# Substitutions in a minibinder against thioredoxin

The target was thioredoxin from Eubacteriales, a small protein that reduces disulfides through a pair of cysteines.

Target sequence: MSAITITEENFTQKTKGSIPLLVDFWAPWCGYCRAIAPAVEQLAQDYESRIIVGKINIDEQMKIAEKYQIMTIPTLILFKDGNASQPLVAPKNRSQIETWLKEQGVQLD

The starting design was a helical minibinder of 75 residues: GLSFEEKVDKLAEAMIEAAEKYDDEKEKAEAFVELVAEYFPNLSKLTRKKIAMAMAPVPPDEMREVLEETLRFFV

In silico complex, binder last:
């Protein structure tokens, strides 16, 4: 399953599911956001039964970005069991994201 | 006046210096907004914030290149 687009229209519904939602806050003018995008897409495909991956373009969804106090991009937040995680700011690679997901209680094996 | 390239050089140097002072991402991002305003005063407050958000995680040895790339979306 590829990463899905999250907007104000679907945000509440997508955060209510039984499968954890990993959200990538990004923008097209953000070089590091573009650099990590392939890793985020690989996670969406490789772990489709364990997580859903969503992307929020902060240019289009400024209210959501403000709600979660996004000050730096890329920033990842995991929504699990109705709760937002602490943010993961500017992960460098897939391995850092995987380690962090495990710390949040996601089973990746 | 300063050329685009000269402004990018000076702004990158200032951002590197500010990043050495601040461990907190919020404080660093706020400092970057003020620095963008100094060298590109015609950019809106919102655009300055966007640039700061993208630049905050950038390490010093990549600062100039990433800054120039980012600015070309807005300038």
């Amino acid at each position: 399953m590829s990463a899905i687009t999250i907007t104000e229209e679907n945000f509440t519904q997508k955060t209510k599911g039984s499968i954890p939602l990993l959200v990538d806050f990004w923008a097209p003018w953000c070089g590091y956001c573009r650099a990590i995008a392939p890793a985020v897409e690989q996670l969406a495909q490789d772990y489709e039964s364990r997580i859903i991956v969503g992307k929020i373009n902060i240019d289009e969804q400024m209210k959501i970005a403000e709600k979660y106090q996004i000050m730096t991009i890329p920033t990842l937040i995991l929504f699990k069991d109705g709760n937002a995680s602490q943010p993961l700011v500017a992960p460098k690679n897939r391995s850092q994201i995987e380690t962090w997901l495990k710390e949040q209680g996601v089973q990746l094996d | 006046g300063l050329s685009f390239e000269e402004k990018v050089d000076k702004l990158a140097e200032a951002m590197i210096e500010a990043a050495e002072k601040y461990d907190d991402e919020k404080e660093k991002a706020e400092a970057f907004v003020e620095l963008v305003a100094e060298y590109f005063p015609n950019l809106s407050k919102l655009t300055r914030k966007k640039i700061a958000m993208a630049m905050a995680p950038v390490p010093p040895d990549e600062m100039r290149e990433v800054l120039e790339e980012t600015l070309r979306f807005f300038v």

The site comprised the target's cysteine-bearing segment from P28 to R34, a patch formed by I58, D59 and M62, and loop residues I70 to P74, V89 and A90. All structures and binding outcomes were computed predictions, not measurements. Each trial modified the best design so far, called the parent; substitutions always refer to the binder.

## Trial 1: E25N+L46F+A56D+F74V

Binder E25 and A56 grazed target T72, L46 grazed target M62, and F74 rested on target W29. In the model, these substitutions appeared to leave the binder far worse at binding. No reliable complex emerged, so contacts could not explain the result, and the starting design remained the parent.

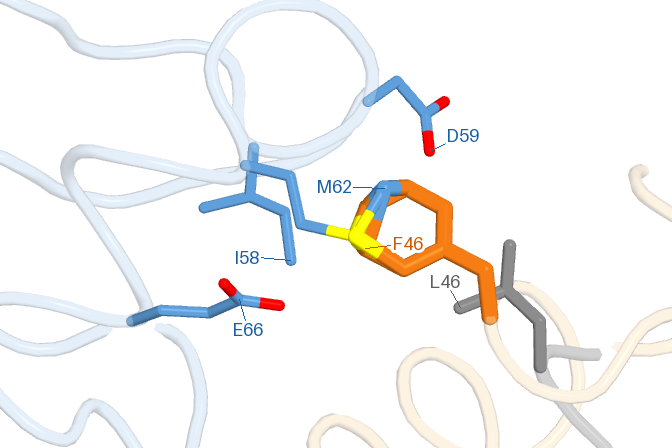
L46F near target I58, D59, M62 and E66, with the old side chain gray, the new one orange and target residues blue. Here and below, any dashes link polar atoms that lie close in one sampled model; the text goes by what most predictions agree on, which may be fewer bonds.

## Trial 2: E25Q+V66Q+F73W

Binder E25 brushed target T72, V66 had no stable partner, and F73 lay against target P28 and W29. Given these substitutions, the binder was predicted to bind better, and it became the parent. Q25 reached target V89, Q66 skimmed G31 and Y32, and binder L46 settled against target M62. W73 kept the same partners, perhaps covering them more fully, although no substitution was tested alone.

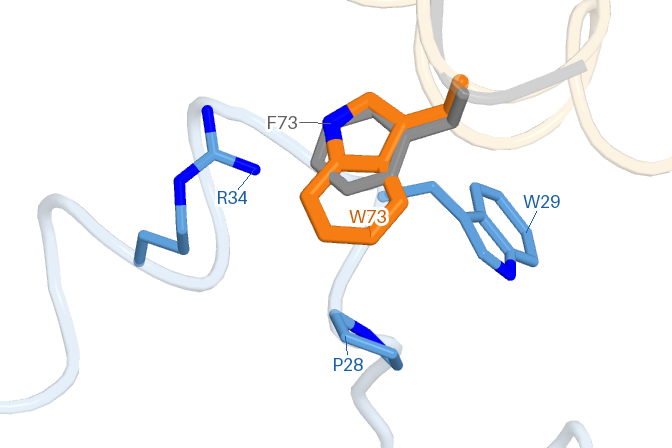
F73W beside target P28, W29 and R34.

## Trial 3: Q25W+E69A+F74I

Binder Q25 contacted target V89, E69 formed a salt bridge with target R34, and F74 met target W29. Calculations indicated that this set strongly disfavored complex formation. W25 added contact with target T72 and I74 still touched W29, but A69 lost the salt bridge. Removing that charge pair, or the ring at position 74, may have been costly.

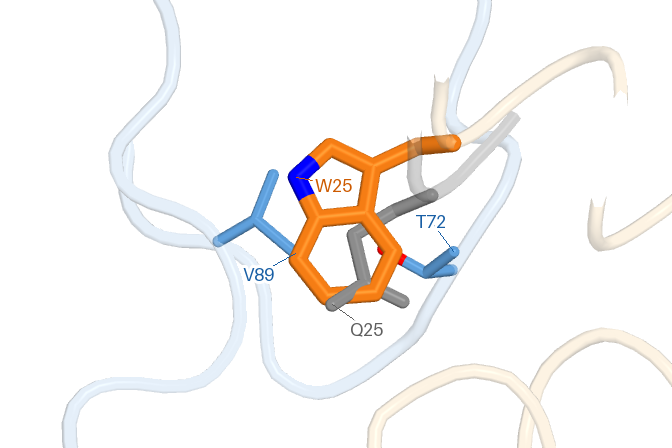
Q25W beside target T72 and V89.

## Trial 4: L46M+M53L+E62M+W73H

Binder M53 nestled among target I58, I70, M71 and I73, sharing a backbone hydrogen bond with I73. L46 touched target M62, E62 hydrogen-bonded to target Y32, and W73 covered target P28 and W29. The modelled variant appeared much worse at binding.

L53 lost target I58, I70 and the backbone bond, suggesting that branched leucine could not match methionine's reach. Contacts with target M62 and P28 also disappeared, as did the hydrogen bond from binder position 62. New bonds from H73 to target R34 and Q66 to the target Y32 backbone apparently did not compensate.

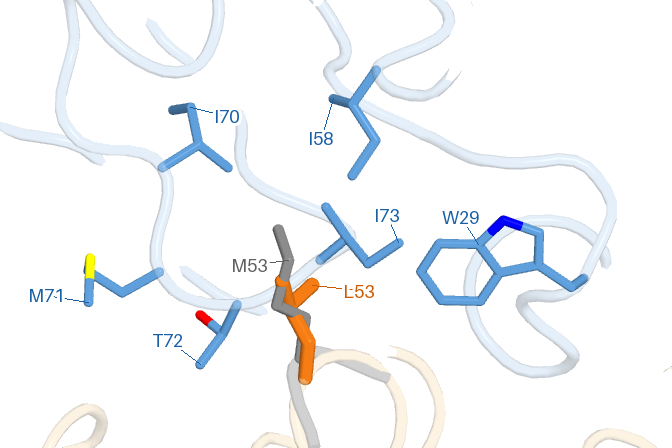
M53L among target W29, I58, I70, M71, T72 and I73.

## Trial 5: A29Y+K50R+R72K+W73N

Binder A29 grazed target M71 and T72, K50 lay on target W29 while pairing with D59, R72 had no steady contact, and W73 covered target P28 and W29. With these substitutions, the binder was expected to bind worse. R50 preserved lysine's contacts and Y29 engaged target M71, but N73 lost P28 and binder A54 lost C30. Poorer coverage of the cysteine-bearing segment plausibly outweighed the gains.

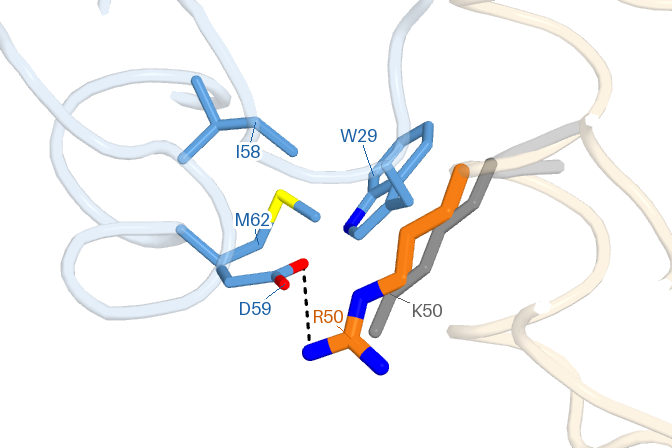
K50R near target W29, I58, D59 and M62.

## Trial 6: A56R+P57L+E62R

Binder A56 touched target T72, P57 lay against target Y32 and A90, and E62 hydrogen-bonded to Y32. By calculation, the combination heavily disfavored complex formation. No dependable binding arrangement was found, so crowding by the larger side chains remained only a conjecture.

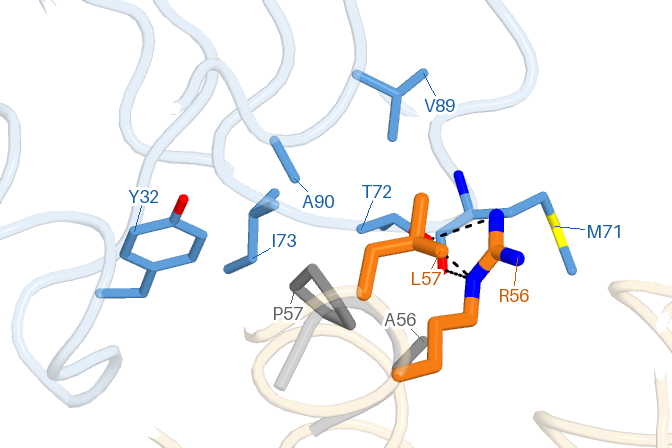
P57L and A56R near target Y32, M71, T72, I73, V89 and A90.

## Trial 7: A29F+L46R+P57A

Binder A29 only brushed target M71 and T72, L46 met target M62, and P57 contacted target Y32 and A90. In the model, the substitutions appeared to improve binding, and they were carried forward. F29 packed against target M71, R46 retained M62, and A57 touched its surroundings only lightly. Binder Q25 gained target M71 and a hydrogen bond to T72. A smaller residue 57 and an added ring may together have seated this target loop better.

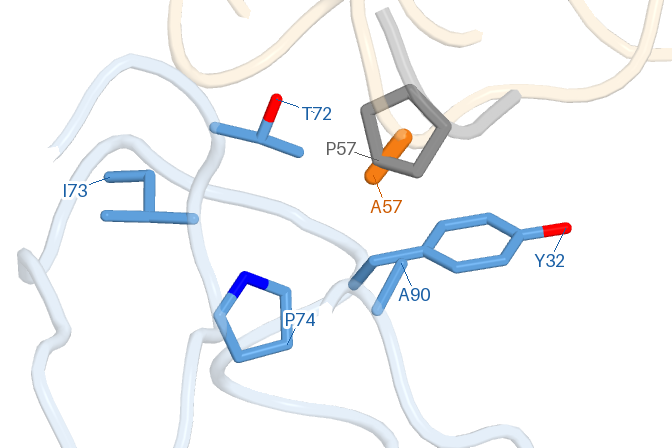
P57A among target Y32, T72, I73, P74 and A90.

## Trial 8: Q25E+A56G+A57S+E65D

Binder Q25 hydrogen-bonded to target T72, A56 leaned on the same residue, A57 made only glancing contacts, and E65 had no steady partner. The substituted binder was predicted to bind better and became the parent. E25 bonded to both the side chain and backbone of target T72, and S57 bonded to the target I73 backbone while touching A90. These bonds offered the likeliest explanation, since G56 only grazed T72 and D65 remained unengaged.

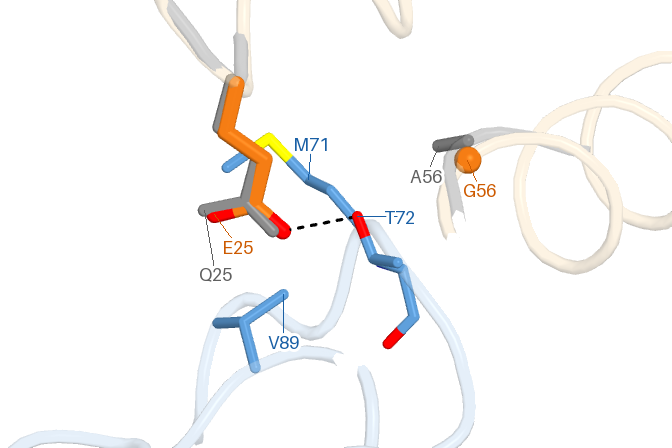
Q25E and A56G beside target M71, T72 and V89.

## Trial 9: K26I+W73L+F74K

Binder K26 rested on target M71, while W73 and F74 both met target W29, the former also reaching P28. Calculations indicated that the set disfavored complex formation. K74 gained a salt bridge with target D59, but I26 scarcely reached M71, L73 lost P28, and binder E25 lost its bond to the T72 backbone. The new charge pair seemingly could not offset these losses.

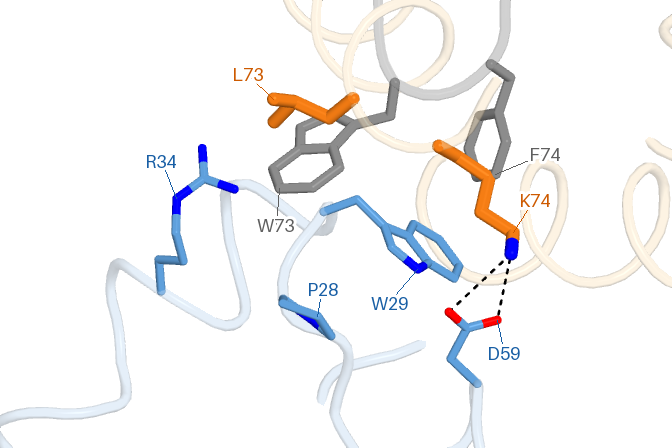
W73L and F74K near target P28, W29, R34 and D59.

## Trial 10: E25W+R46T+A54L

Binder E25 was bonded to target T72, R46 touched target M62, and A54 sat against target W29 and C30. The changes appeared to leave the modelled binder far worse at binding. W25 kept only target V89, T46 disengaged, and L54 kept only C30. Lost hydrogen bonds and excess bulk at position 54 were both plausible causes.

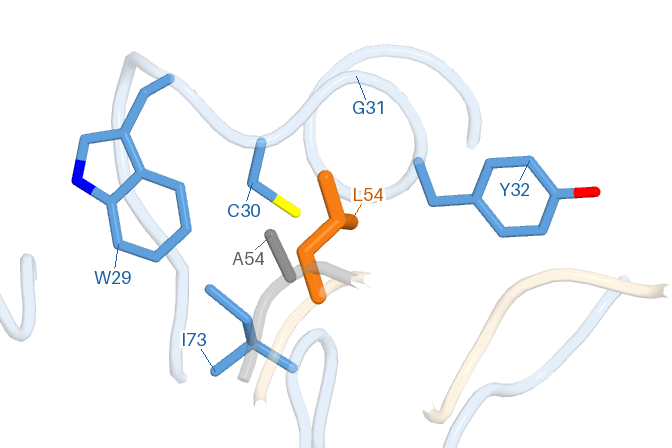
A54L among target W29, C30, G31, Y32 and I73.

## Trial 11: E25P+F29S+V36T+E38K

Binder E25 engaged target M71, T72 and V89, and F29 met M71; V36 and E38 had no stable target partners. Given this set, the binder was expected to bind less well. P25 lost steady contact, S29 hardly reached M71, and binder S57 lost its bond to target I73. The hold on this loop probably loosened, and proline may also have disturbed the binder's second helix.

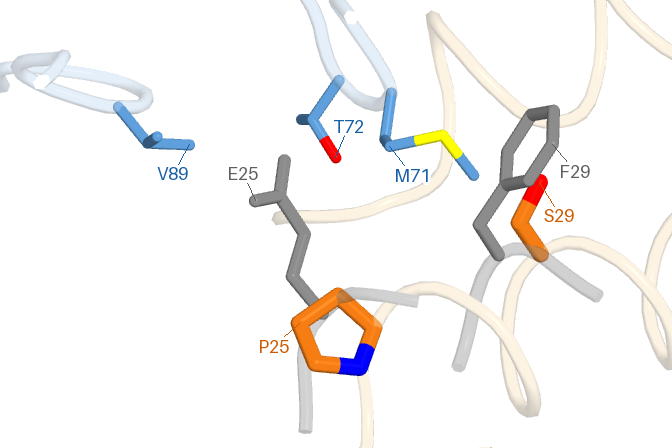
E25P and F29S beside target M71, T72 and V89.

## Trial 12: E25P+F29P+R46L+S57P

Binder E25 and S57 hydrogen-bonded to target T72 and I73, respectively, while F29 met target M71 and R46 met target M62. Computationally, the substitutions disfavored complex formation. P29 retained M71 and P57 contacted target Y32, T72 and A90, but P25 disengaged and L46 only brushed M62. Proline's inability to replace the side-chain hydrogen bonds likely contributed.

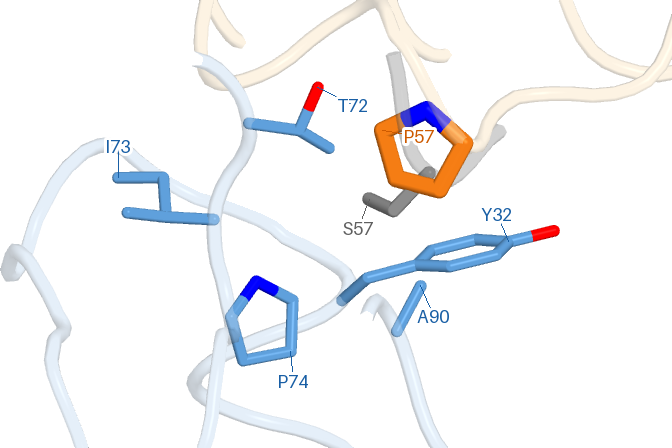
S57P among target Y32, T72, I73, P74 and A90.

## Trial 13: E25K+R46D+F74I

Binder E25 was bonded to target T72, R46 lay on target M62, and F74 on target W29. In the model, binding appeared much poorer with these substitutions. I74 retained W29, but K25 merely grazed target M71, D46 lost contact, and binder S57 no longer bonded to target I73. Lysine cannot accept hydrogen bonds as glutamate does, which may explain part of the decline.

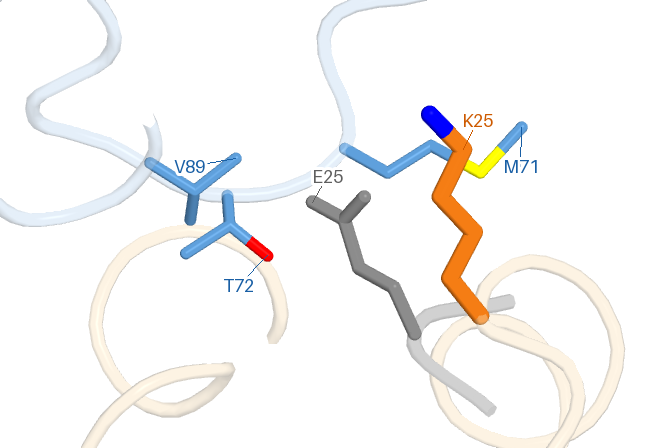
E25K beside target M71, T72 and V89.

## Trial 14: E25Y+K50M+S57V+W73M

Binder E25, K50 and S57 made polar contacts with target T72, D59 and I73, respectively, and W73 covered target P28 and W29. This variant was predicted to bind far worse. Y25, M50 and V57 still packed against the target but lost those polar interactions, and M73 lost P28. Binder R46 took up a salt bridge with target D59, apparently too little to compensate.

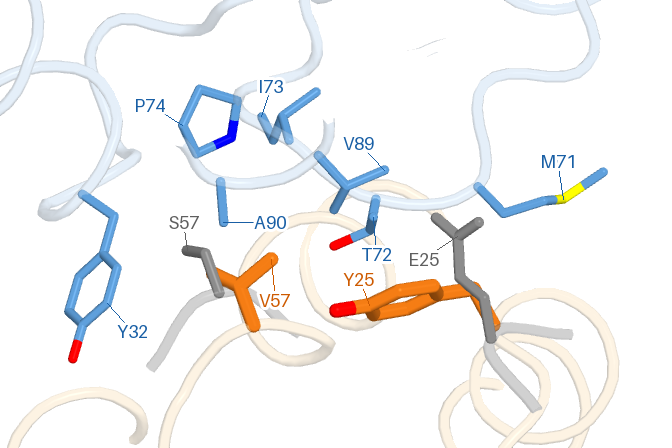
S57V and E25Y near target Y32, M71, T72, I73, P74, V89 and A90.

## Trial 15: E25W+K50Q+S57L

In the parent, E25 and S57 bonded to target T72 and I73, and K50 paired with target D59. Calculations indicated that replacing them strongly disfavored complex formation. Q50 reduced the salt bridge to a hydrogen bond, while W25 and L57 touched the target without the former bonds. Binder A54 also lost target C30, suggesting that the added bulk shifted the interface.

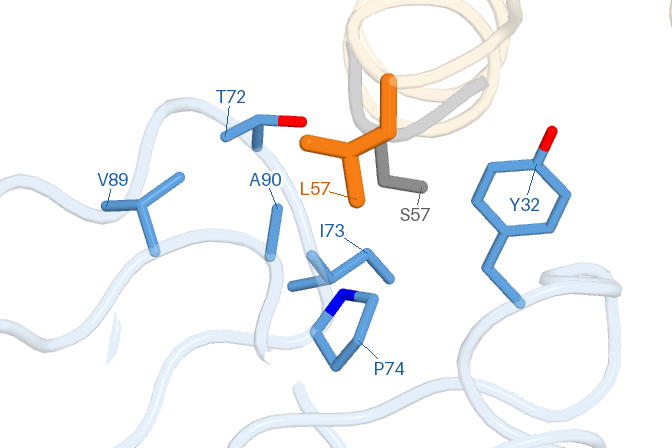
S57L among target Y32, T72, I73, P74, V89 and A90.

## Trial 16: A54L+P59V+E62F

Binder A54 abutted target W29 and C30, while P59 and E62 lay against target Y32, the latter with a hydrogen bond. The modelled variant appeared far worse at binding. L54 again lost W29, V59 only grazed target K92, and F62 had no steady partner. Binder E25 lost its bond to the target T72 backbone and W73 lost target P28, consistent with leucine wedging the surfaces apart, although losing the Y32 contacts could have mattered as much.

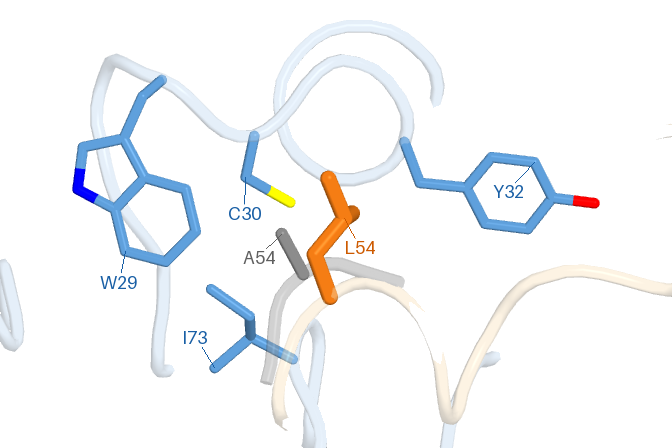
A54L beside target W29, C30, Y32 and I73.

## Final design

The best design came from trial 8 and was predicted to bind far better than the start. It carried A29F+L46R+A56G+P57S+E65D+V66Q+F73W, position 25 having returned to glutamate.

Final sequence: GLSFEEKVDKLAEAMIEAAEKYDDEKEKFEAFVELVAEYFPNLSKRTRKKIAMAMGSVPPDEMRDQLEETLRWFV

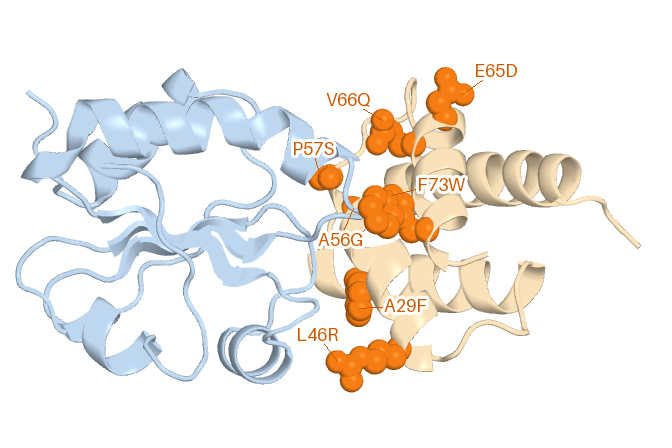
The final complex, with the target pale blue, the binder pale orange and side chains differing from the start as orange spheres.

## What the target wants from a binder

Because substitutions always came in groups, individual preferences remained inferences. Along the target's I70 to P74 loop, the predictions favored a hydrogen-bond acceptor at binder position 25, phenylalanine at 29 and lysine at 26 against target M71, a long, flexible methionine at 53, and a small residue at 57, notably serine bonding to the target I73 backbone.

Around target W29, they favored a small alanine at binder position 54 and large aromatic side chains at 73 and 74. Binder K50 and E69 supplied salt bridges to target D59 and R34, binder R46 met target M62, and binder P59, E62 and Q66 surrounded target Y32. The predictions argued against added bulk at binder positions 54 and 57, proline in the second helix, smaller side chains at 73 and 74, and trading polar interactions for hydrophobic contact alone.